# Designing an antibody Fv against a Streptomyces acyl carrier protein-like protein

The target is the acyl carrier protein-like protein from Streptomyces sp. 769.

Target sequence: MTVEDLKRILLQAAGSDSSADLARDIADISFDELGYDSLARLETVSRIERELGIRLDDATAEAPTPRELVELVNQKLVPSA

Starting Fv, numbered sequentially along each chain: VH: QVQLVQSGGGLVKPGGSLRLSCAASGFTFGKYLMSWIRQAPGKGLEWVSDINANNGEKEYADFVKGRLTISRDNVKNSMYLHMNSLRVEDTAVYYCARYDGWIEVWGQGTLVTVSA VL: EIVMTQSPGTLSLSPGETATLSCRASQMLRGHNVAWYQQRRGQAPRLLIYGASTRDTDTPDRFRGSGSGTDFILTISRLEPEDFAVYYCQYELFSKSTFGQGTKLEIK

A model of the two together, with the target as the first chain:
Amino acid sequence: MTVEDLKRILLQAAGSDSSADLARDIADISFDELGYDSLARLETVSRIERELGIRLDDATAEAPTPRELVELVNQKLVPSA
Amino acid sequence: QVQLVQSGGGLVKPGGSLRLSCAASGFTFGKYLMSWIRQAPGKGLEWVSDINANNGEKEYADFVKGRLTISRDNVKNSMYLHMNSLRVEDTAVYYCARYDGWIEVWGQGTLVTVSA
Amino acid sequence: EIVMTQSPGTLSLSPGETATLSCRASQMLRGHNVAWYQQRRGQAPRLLIYGASTRDTDTPDRFRGSGSGTDFILTISRLEPEDFAVYYCQYELFSKSTFGQGTKLEIK
């Protein structure tokens, strides 16, 4: 999963409650600054669960930036045998 | 023709073991989280277990207490429920299910009867 | 832990009538992950409504879901003979699904 993958999902989850431009590099911009509240973050994480067929957790929903969220998701996708 | 076909149920005595099987077709099995859900006779639905698509991580309801084990074989497009130390209260129809945010695809159900 | 409580336990109505089935959460739900399932006698459950109010593709227009917070409603207008079944609500967030105990809709 990449930050670009996340941008598509962010647009789906609640749209933007702000006019934040998601086309630019958002990896280190906080979700608060992007206008995504706790409900929108929760919906974002739920959409990721559905797309990837995995369970995530509250820690992922509480990630402050797109970079940190993507890192937490990718830790759950660690290849196994 | 998305389909889940179940097998492996039956009658066992308390303390016995069974393996339930769920064969998938018509979709990319390896991309989906899969679930087991049970229904005791005349009772409601009860979630049993989930298994993740990618890393195979597993979740269980508290009542399982290590007696039931979920597994999957993505080469055979199949999911299993390994049942050990069975109790009378485990008597139920067991459904395999494909998770897609909700449960859109259900198997036909397999009856497990645990009786002295 | 979230408990989903359905009411009534049994609802007796005639074809053509409107059924109202209730599902109440034991505490305020985070998000909109509520679904409704229909189970006809001798069959596996079938998804009707997801996201509290969105009908699944094959769900007739007479099925309508609503509600938020702790109180969720399934309304079935102009009951058809095939609608007499058991209905379950479900909540899920991250792990463990929780189902209500069911409402049996039976013909009067």
């Amino acid at each position: 999963m990449t930050v670009e993958d996340l941008k598509r999902i962010l647009l789906q989850a609640a749209g933007s409650d702000s006019s934040a431009d998601l086309a630019r590099d958002i990896a280190d911009i906080s979700f608060d600054e992007l206008g995504y509240d706790s409900l929108a973050r929760l919906e974002t994480v739920s959409r990721i669960e559905r797309e990837l067929g995995i369970r995530l957790d509250d820690a992922t929903a509480e990630a402050p930036t797109p970079r940190e969220l993507v890192e937490l998701v990718n830790q759950k996708l660690v290849p196994s045998a | 023709q998305v389909q889940l076909v179940q097998s492996g149920g039956g009658l066992v005595k308390p303390g016995g073991s069974l393996r339930l099987s769920c064969a998938a077709s018509g979709f990319t099995f390896g991309k989906y989280l899969m679930s087991w859900i049970r229904q005791a006779p005349g009772k409601g639905l009860e979630w049993v277990s989930d298994i993740n698509a990618n890393n195979g991580e597993k979740e269980y309801a508290d009542f399982v207490k290590g007696r039931l084990t979920i597994s999957r074989d993505n080469v055979k497009n199949s999911m299993y429920l390994h049942m050990n130390s069975l109790r009378v209260e485990d008597t139920a129809v067991y459904y395999c299910a494909r998770y897609d945010g909700w449960i859109e695809v259900w198997g036909q159900g397999t009856l497990v009867t645990v009786s002295a | 832990e979230i408990v989903m409580t359905q009411s009534p336990g049994t609802l007796s109505l005639s074809p053509g009538e409107t059924a109202t089935l209730s599902c109440r959460a034991s505490q305020m739900l985070r998000g909109h992950n509520v679904a409704w399932y229909q189970q006809r006698r001798g069959q596996a459950p079938r998804l009707l409504i997801y996201g509290a109010s969105t009908r699944d593709t094959d769900t007739p227009d007479r099925f309508r879901g609503s509600g938020s917070g702790t109180d969720f409603i399934l309304t079935i207008s102009r009951l058809e003979p095939e609608d007499f079944a058991v209905y379950y609500c479900q909540y899920e967030l991250f792990s463990k699904s929780t189902f209500g105990q069911g409402t049996k809709l039976e013909i009067k």

All structures and effects on binding described here come from computation, and none is measured.

## The light and heavy CDR3 loops

The first trial makes the edit light F94L. The phenylalanine lies against target L42, V45, E49, L56, D57 and D58, and its backbone hydrogen-bonds to target R55. Predicted affinity decreases, and the starting design remains the current lead. The variant cannot be placed reliably on the target, perhaps because leucine covers too little of this broad patch.

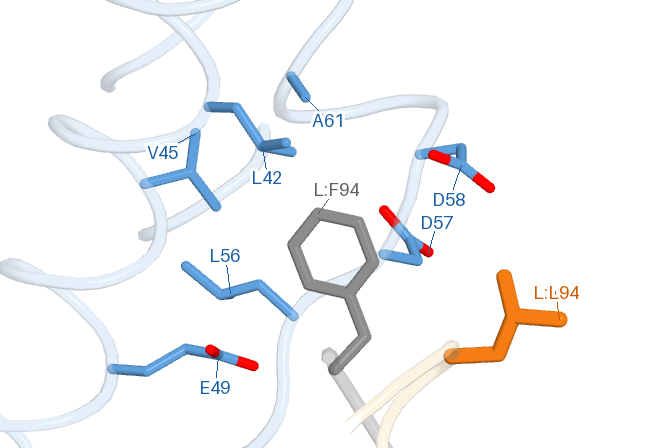
Light F94L, overlaid on the earlier pose, with the old side chain gray, the new one orange and target L42, V45, E49, L56, D57, D58 and A61 blue. These views use one predicted model apiece and draw its polar contacts as dashes; a bond that most other predictions lack is treated as absent in the text.

Heavy Y99W replaces a tyrosine that rests on target R55 and hydrogen-bonds to it. Predicted affinity increases, and the variant becomes the current lead. Tryptophan gives up that bond but spans target E49, R50 and R55, while light N33 gains a hydrogen bond to target S46. The larger ring probably suits the carbon-rich stems of these charged side chains.

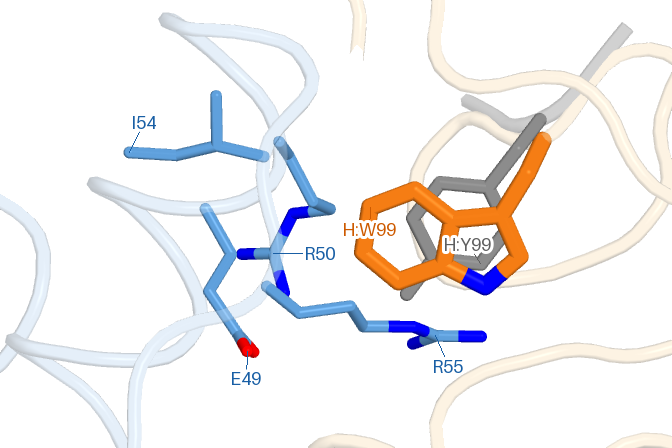
Heavy Y99W with target E49, R50, I54 and R55.

The next trial pairs heavy Y32H, at a residue that grazes target G53, with light F94R, on the patch around target L42, V45 and L56. The pair is predicted to be damaging and is dropped. Arginine forms a salt bridge with target D58 and a hydrogen bond to the target D57 backbone, but leaves target L42, V45 and E49. Heavy W99 also loses target R50, and light N33 its bond. The new polar contacts may not repay the lost packing, though neither edit is tested alone.

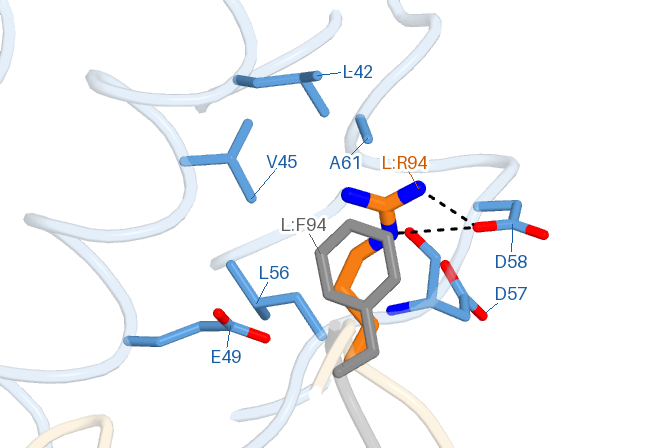
Light F94R with target L42, V45, L56, D57 and D58.

## The heavy chain along target residues 49 to 55

Heavy A53Y enlarges a CDR-H2 alanine that sits against target G53, their backbones joined by a hydrogen bond. Predicted affinity decreases sharply, so alanine stays. Tyrosine touches target G53 and I54 and bonds to the target L52 backbone, but the original backbone bond disappears, as does the salt bridge from light R30 to target D58. Despite new contacts elsewhere, the bulk probably pushes apart two closely fitted backbones.

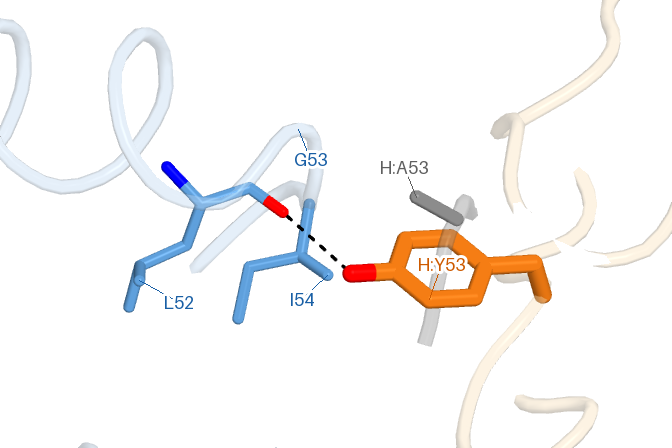
Heavy A53Y with target L52, G53 and I54.

Heavy N54Q comes together with the reversion heavy W99Y. The asparagine contacts target I54 and L77, and the tryptophan covers target E49, R50 and R55. Predicted affinity decreases, and neither edit is kept. Glutamine retains the packing and adds a hydrogen bond to the target L52 backbone, while tyrosine reaches only target R55. Heavy E57 loses a salt bridge with target K76. Given the earlier gain from tryptophan, the reversion is the likelier cause.

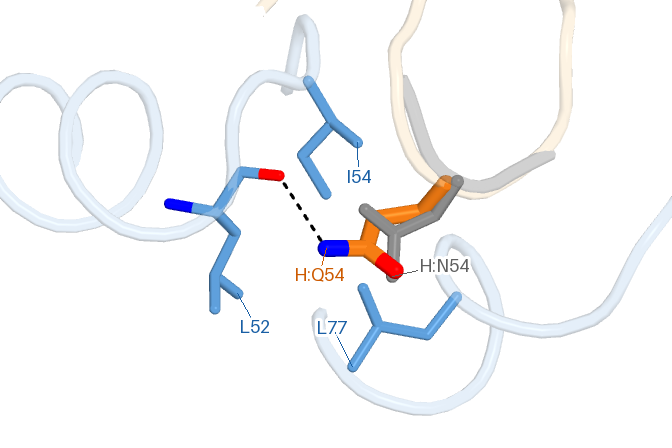
Heavy N54Q with target L52, I54 and L77.

Another trial combines heavy L33Y and heavy D100E. The leucine lies across target G53, I54 and R55, whereas the aspartate only brushes target R50. This combination is predicted to be damaging and is set aside. Both replacements keep the same partners, heavy N54 gains a bond to the target L52 backbone, and light L93 meets target L42. These contacts do not explain the loss.

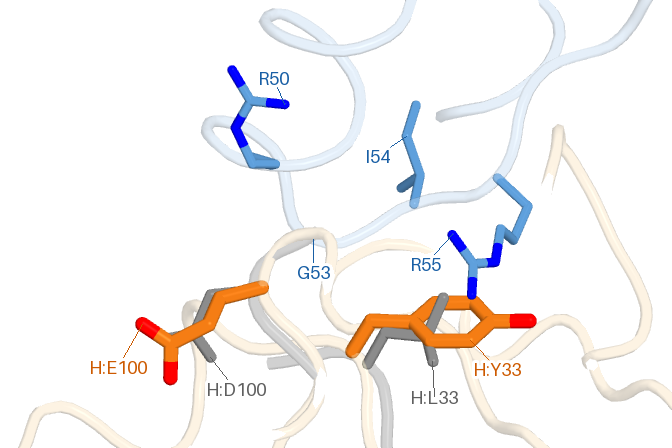
Heavy L33Y and D100E with target R50, G53, I54 and R55.

Heavy W99Q removes the ring that covers target E49, R50 and R55. Predicted affinity decreases, and the current lead keeps tryptophan. Glutamine finds no stable partner, and light F94 loses touch with target E49. The result supports the idea that this position needs a broad packing surface.

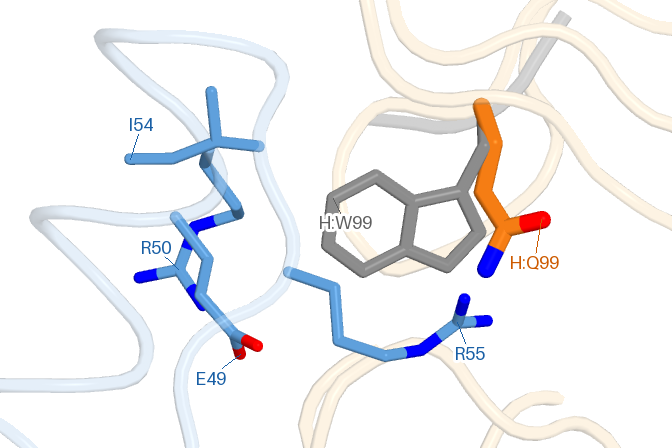
Heavy W99Q with target E49, R50, I54 and R55.

Heavy N54I puts a hydrophobic side chain where asparagine meets target I54 and L77. The edit is predicted to be tolerated, with no clear gain, and is not adopted. Isoleucine keeps target L77 and trades target I54 for L52, which may amount to an even exchange.

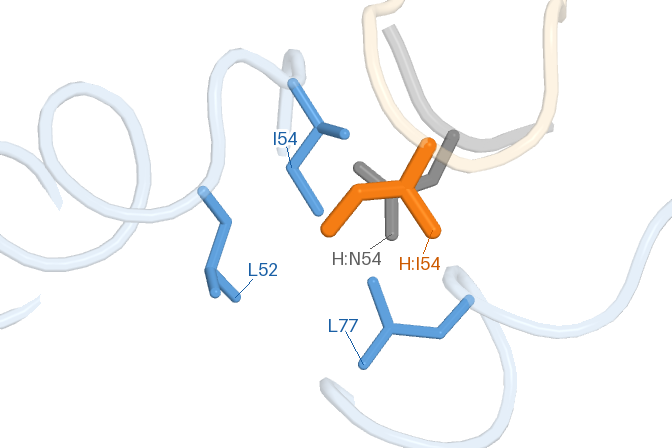
Heavy N54I with target L52, I54 and L77.

## CDR-H2 and the edges of the interface

Heavy N52W and light R30M are tried together. Heavy N52 touches target I54 and hydrogen-bonds to the target R55 backbone, and light R30 forms a salt bridge with target D58. The pair is predicted to be severely damaging and is discarded. No dependable pose emerges. Crowding by tryptophan and the loss of either polar contact are plausible causes that this trial cannot separate.

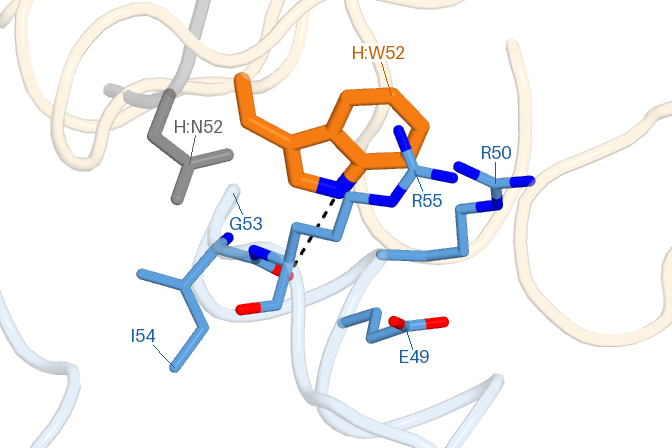
Heavy N52W with target E49, R50, G53, I54 and R55.

Heavy D100G removes a side chain that scarcely reaches target R50. Predicted affinity is essentially unchanged, and the current lead stands. Glycine is just as peripheral. Heavy N55 gains packing with target K76, while heavy W99 loses target R50 and light N33 its bond to target S46. The aspartate's charge seems to contribute little, despite the nearby arginine.

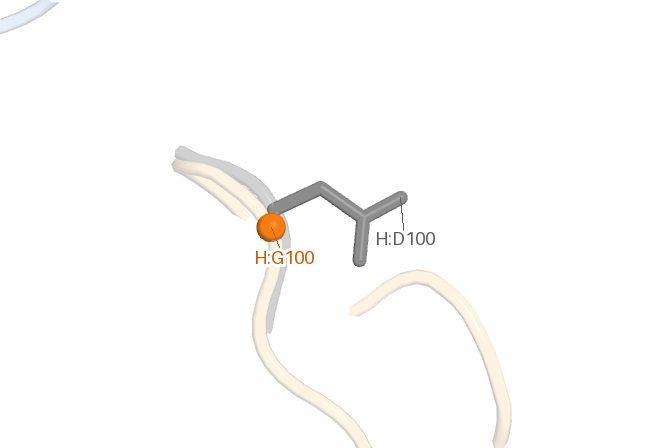
Heavy D100G, with no target residue near enough to be drawn.

Heavy K31H and heavy N55Y change a lysine that skims target L52 and G53 and an asparagine bonded to the target K76 backbone. Together they are predicted to be tolerated, but are not carried forward. Histidine stays at the margin. Tyrosine exchanges the bond for packing against target L77 and P79, as heavy N54 loses target L77, so gains and losses may cancel.

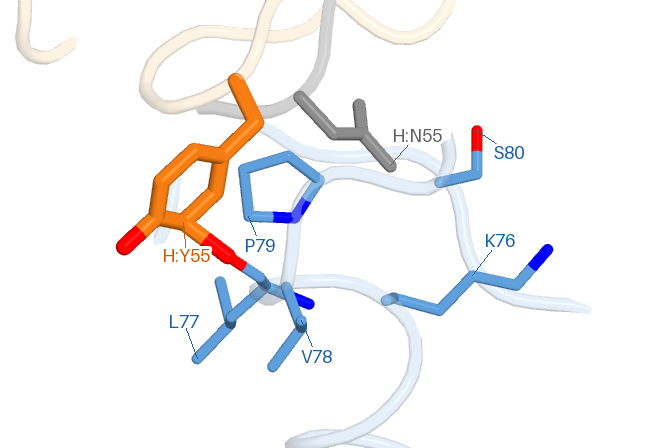
Heavy N55Y with target K76, L77, V78, P79 and S80.

Light H32L alters a residue in faint contact with target L39, and in the same trial light F94Y adds a hydroxyl to the ring on the target L42 and V45 patch. Predicted affinity decreases, and both are dropped. Leucine makes no lasting contact, and tyrosine gains target A61 but loses target L42 and E49. The hydroxyl may shift the ring unfavorably, although the other edit could contribute.

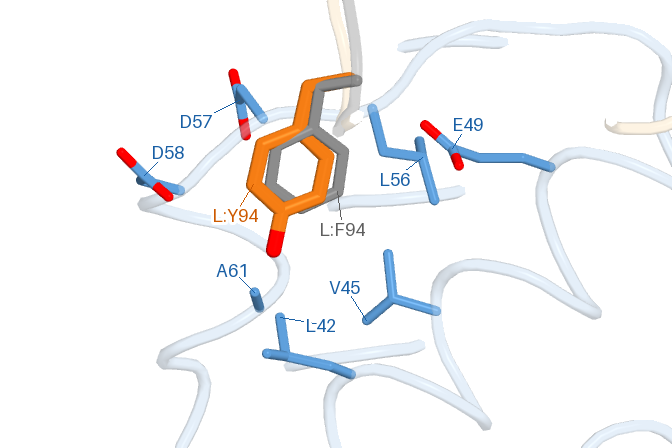
Light F94Y with target L42, V45, E49, L56 and A61.

## Around target R55

Heavy D50E lengthens an acidic side chain that forms a salt bridge with target R55. The edit is predicted to be advantageous and joins heavy W99 in the current lead. Glutamate keeps the bridge and also lies against the arginine, and heavy N54 gains a bond to the target L52 backbone. The extra reach probably improves the fit enough to outweigh lost links from heavy E57 to target K76 and from light N33 to target S46.

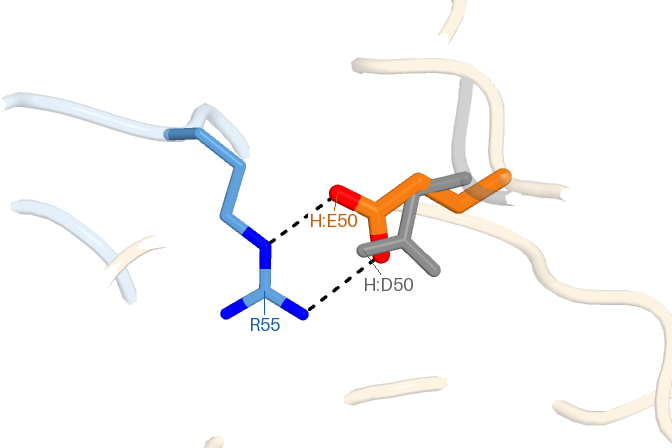
Heavy D50E with target R55.

Heavy L33P replaces the CDR-H1 leucine lying over target G53, I54 and R55. Predicted affinity decreases steeply, so leucine is retained. Proline hardly reaches target G53 and R55. Heavy A53 also loses its packing and backbone bond with target G53, and heavy N52 shifts its packing from target I54 to R55. The short, rigid residue appears to unsettle neighboring CDR-H2 as well as its own site.

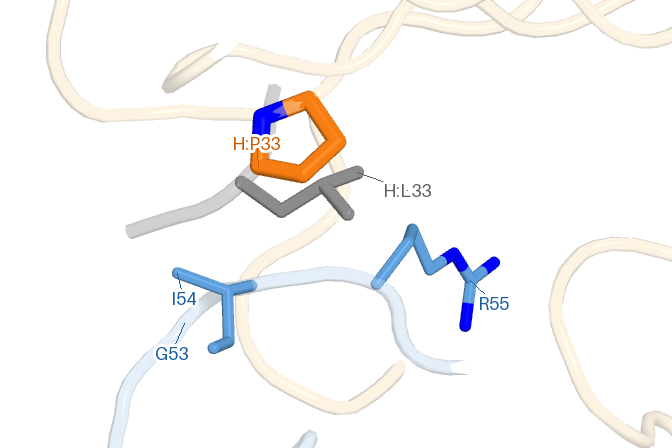
Heavy L33P with target G53, I54 and R55.

## The target helices and the loop at G53

Heavy D100Y and light F94W are introduced together. The aspartate is barely within reach of target R50, and the phenylalanine covers target L42, V45, E49 and L56 through D58. Predicted affinity increases, and both edits enter the current lead. Tyrosine now rests on target R50. Tryptophan keeps the phenylalanine's contacts, adds target A61 and hydrogen-bonds to target D58, although heavy N52 loses its bond to the target R55 backbone. Wider aromatic coverage is the likely benefit, but each edit's share is unknown.

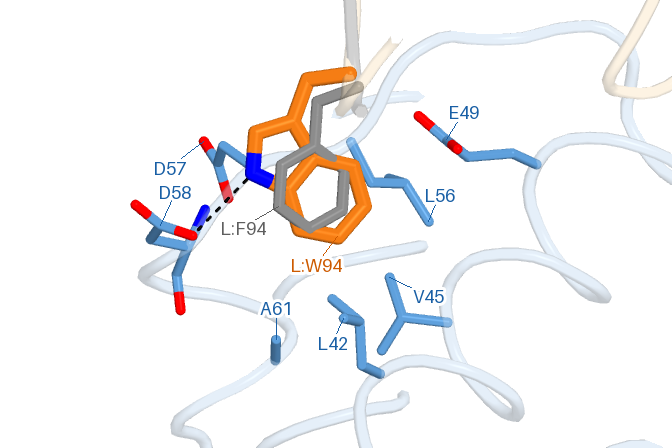
Light F94W with target L42, V45, E49, L56, D58 and A61.

Heavy A53L and heavy Y100E change the alanine bonded to the target G53 backbone and the tyrosine resting on target R50. They are predicted to be highly damaging, and the current lead is unchanged. The variant has no reliable pose. Leucine may crowd target G53, as tyrosine seemed to, and removing the ring from target R50 may add to the cost.

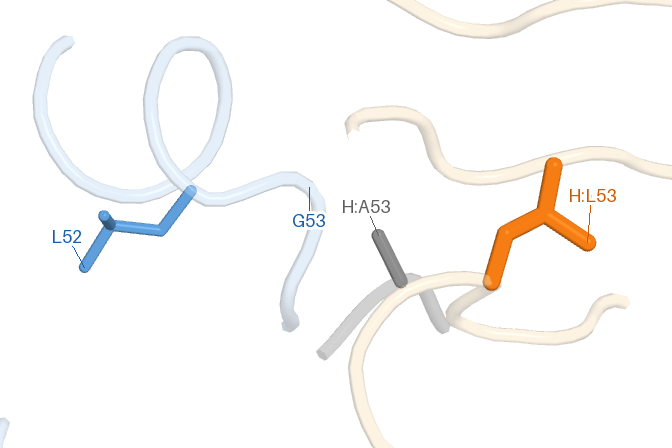
Heavy A53L, overlaid on the earlier pose, with target L52 and G53.

Heavy A53E, made alone, replaces the same alanine against target G53. Predicted affinity decreases greatly, and the edit is dropped. Glutamate holds no steady contact, the backbone bond is gone, and light S95 loses its packing with target R55. As with the other replacements here, the side chain is probably too large for so close an approach.

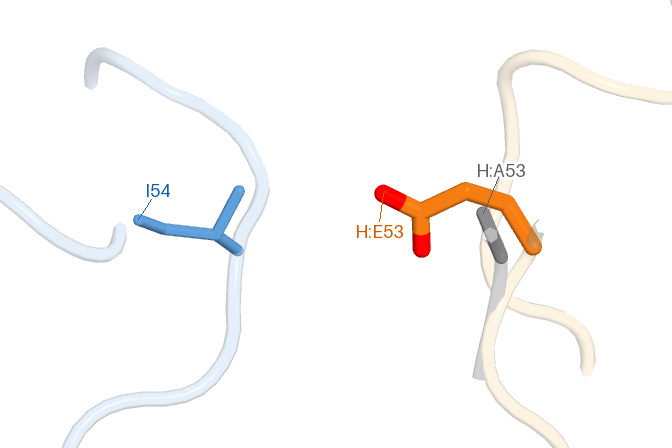
Heavy A53E with target I54, the earlier binder overlaid on the new pose.

Heavy G101L and light W94P alter a glycine at the fringe of target R50 and the tryptophan spread over the patch around target L42 and D58. The pair is predicted to be strongly damaging and is not kept. No trustworthy pose is available. Losing the large ring is a likely cause, though proline's backbone constraint or added bulk in CDR-H3 could also matter.

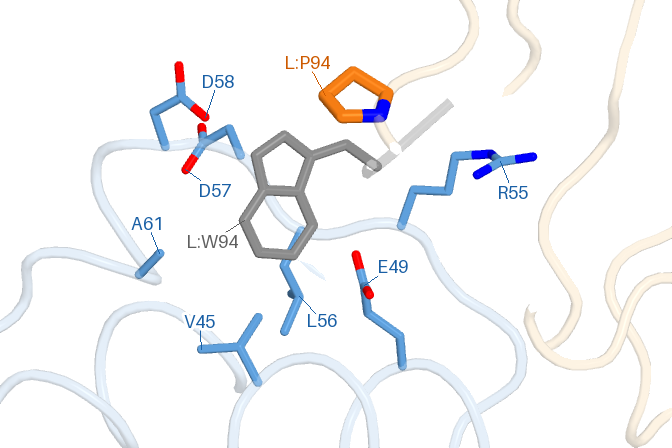
Light W94P with target V45, E49, R55, L56, D57, D58 and A61.

## The whole interface

The best design carries heavy D50E, Y99W and D100Y with light F94W. Its predicted affinity is far higher than that of the starting Fv, and its interface is modelled with confidence.

Final Fv: VH: QVQLVQSGGGLVKPGGSLRLSCAASGFTFGKYLMSWIRQAPGKGLEWVSEINANNGEKEYADFVKGRLTISRDNVKNSMYLHMNSLRVEDTAVYYCARWYGWIEVWGQGTLVTVSA VL: EIVMTQSPGTLSLSPGETATLSCRASQMLRGHNVAWYQQRRGQAPRLLIYGASTRDTDTPDRFRGSGSGTDFILTISRLEPEDFAVYYCQYELWSKSTFGQGTKLEIK

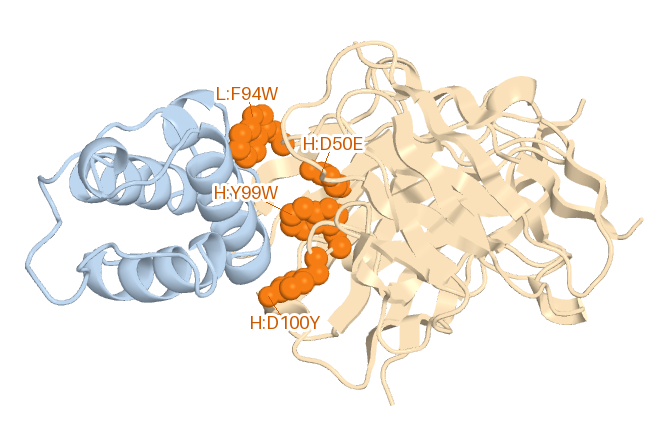
The final complex, with the target pale blue, the binder pale orange and side chains that differ from the start as orange spheres.

The predictions favor a binder that surrounds target R55 with acids and packing surfaces. Heavy E50 and light E92 supply the salt bridges, with glutamate preferred to aspartate at heavy 50, while heavy L33 and W99 lie against the arginine. Large aromatics suit the neighboring surface. Tryptophan at heavy 99 extends over target E49 and R50, and tryptophan at light 94 and tyrosine at heavy 100, favored as a pair, cover the patch around target L42 and the side chain of target R50, respectively. At heavy 53 the predictions favor a small alanine that preserves the backbone bond to target G53.

They argue against larger residues at heavy 53, proline at heavy 33 and giving up the aromatic ring at heavy 99 or light 94. Heavy N52 and light R30 are best retained, though they are only tested together. Heavy 31, 54 and 55 tolerate some substitutions, without any predicted gain.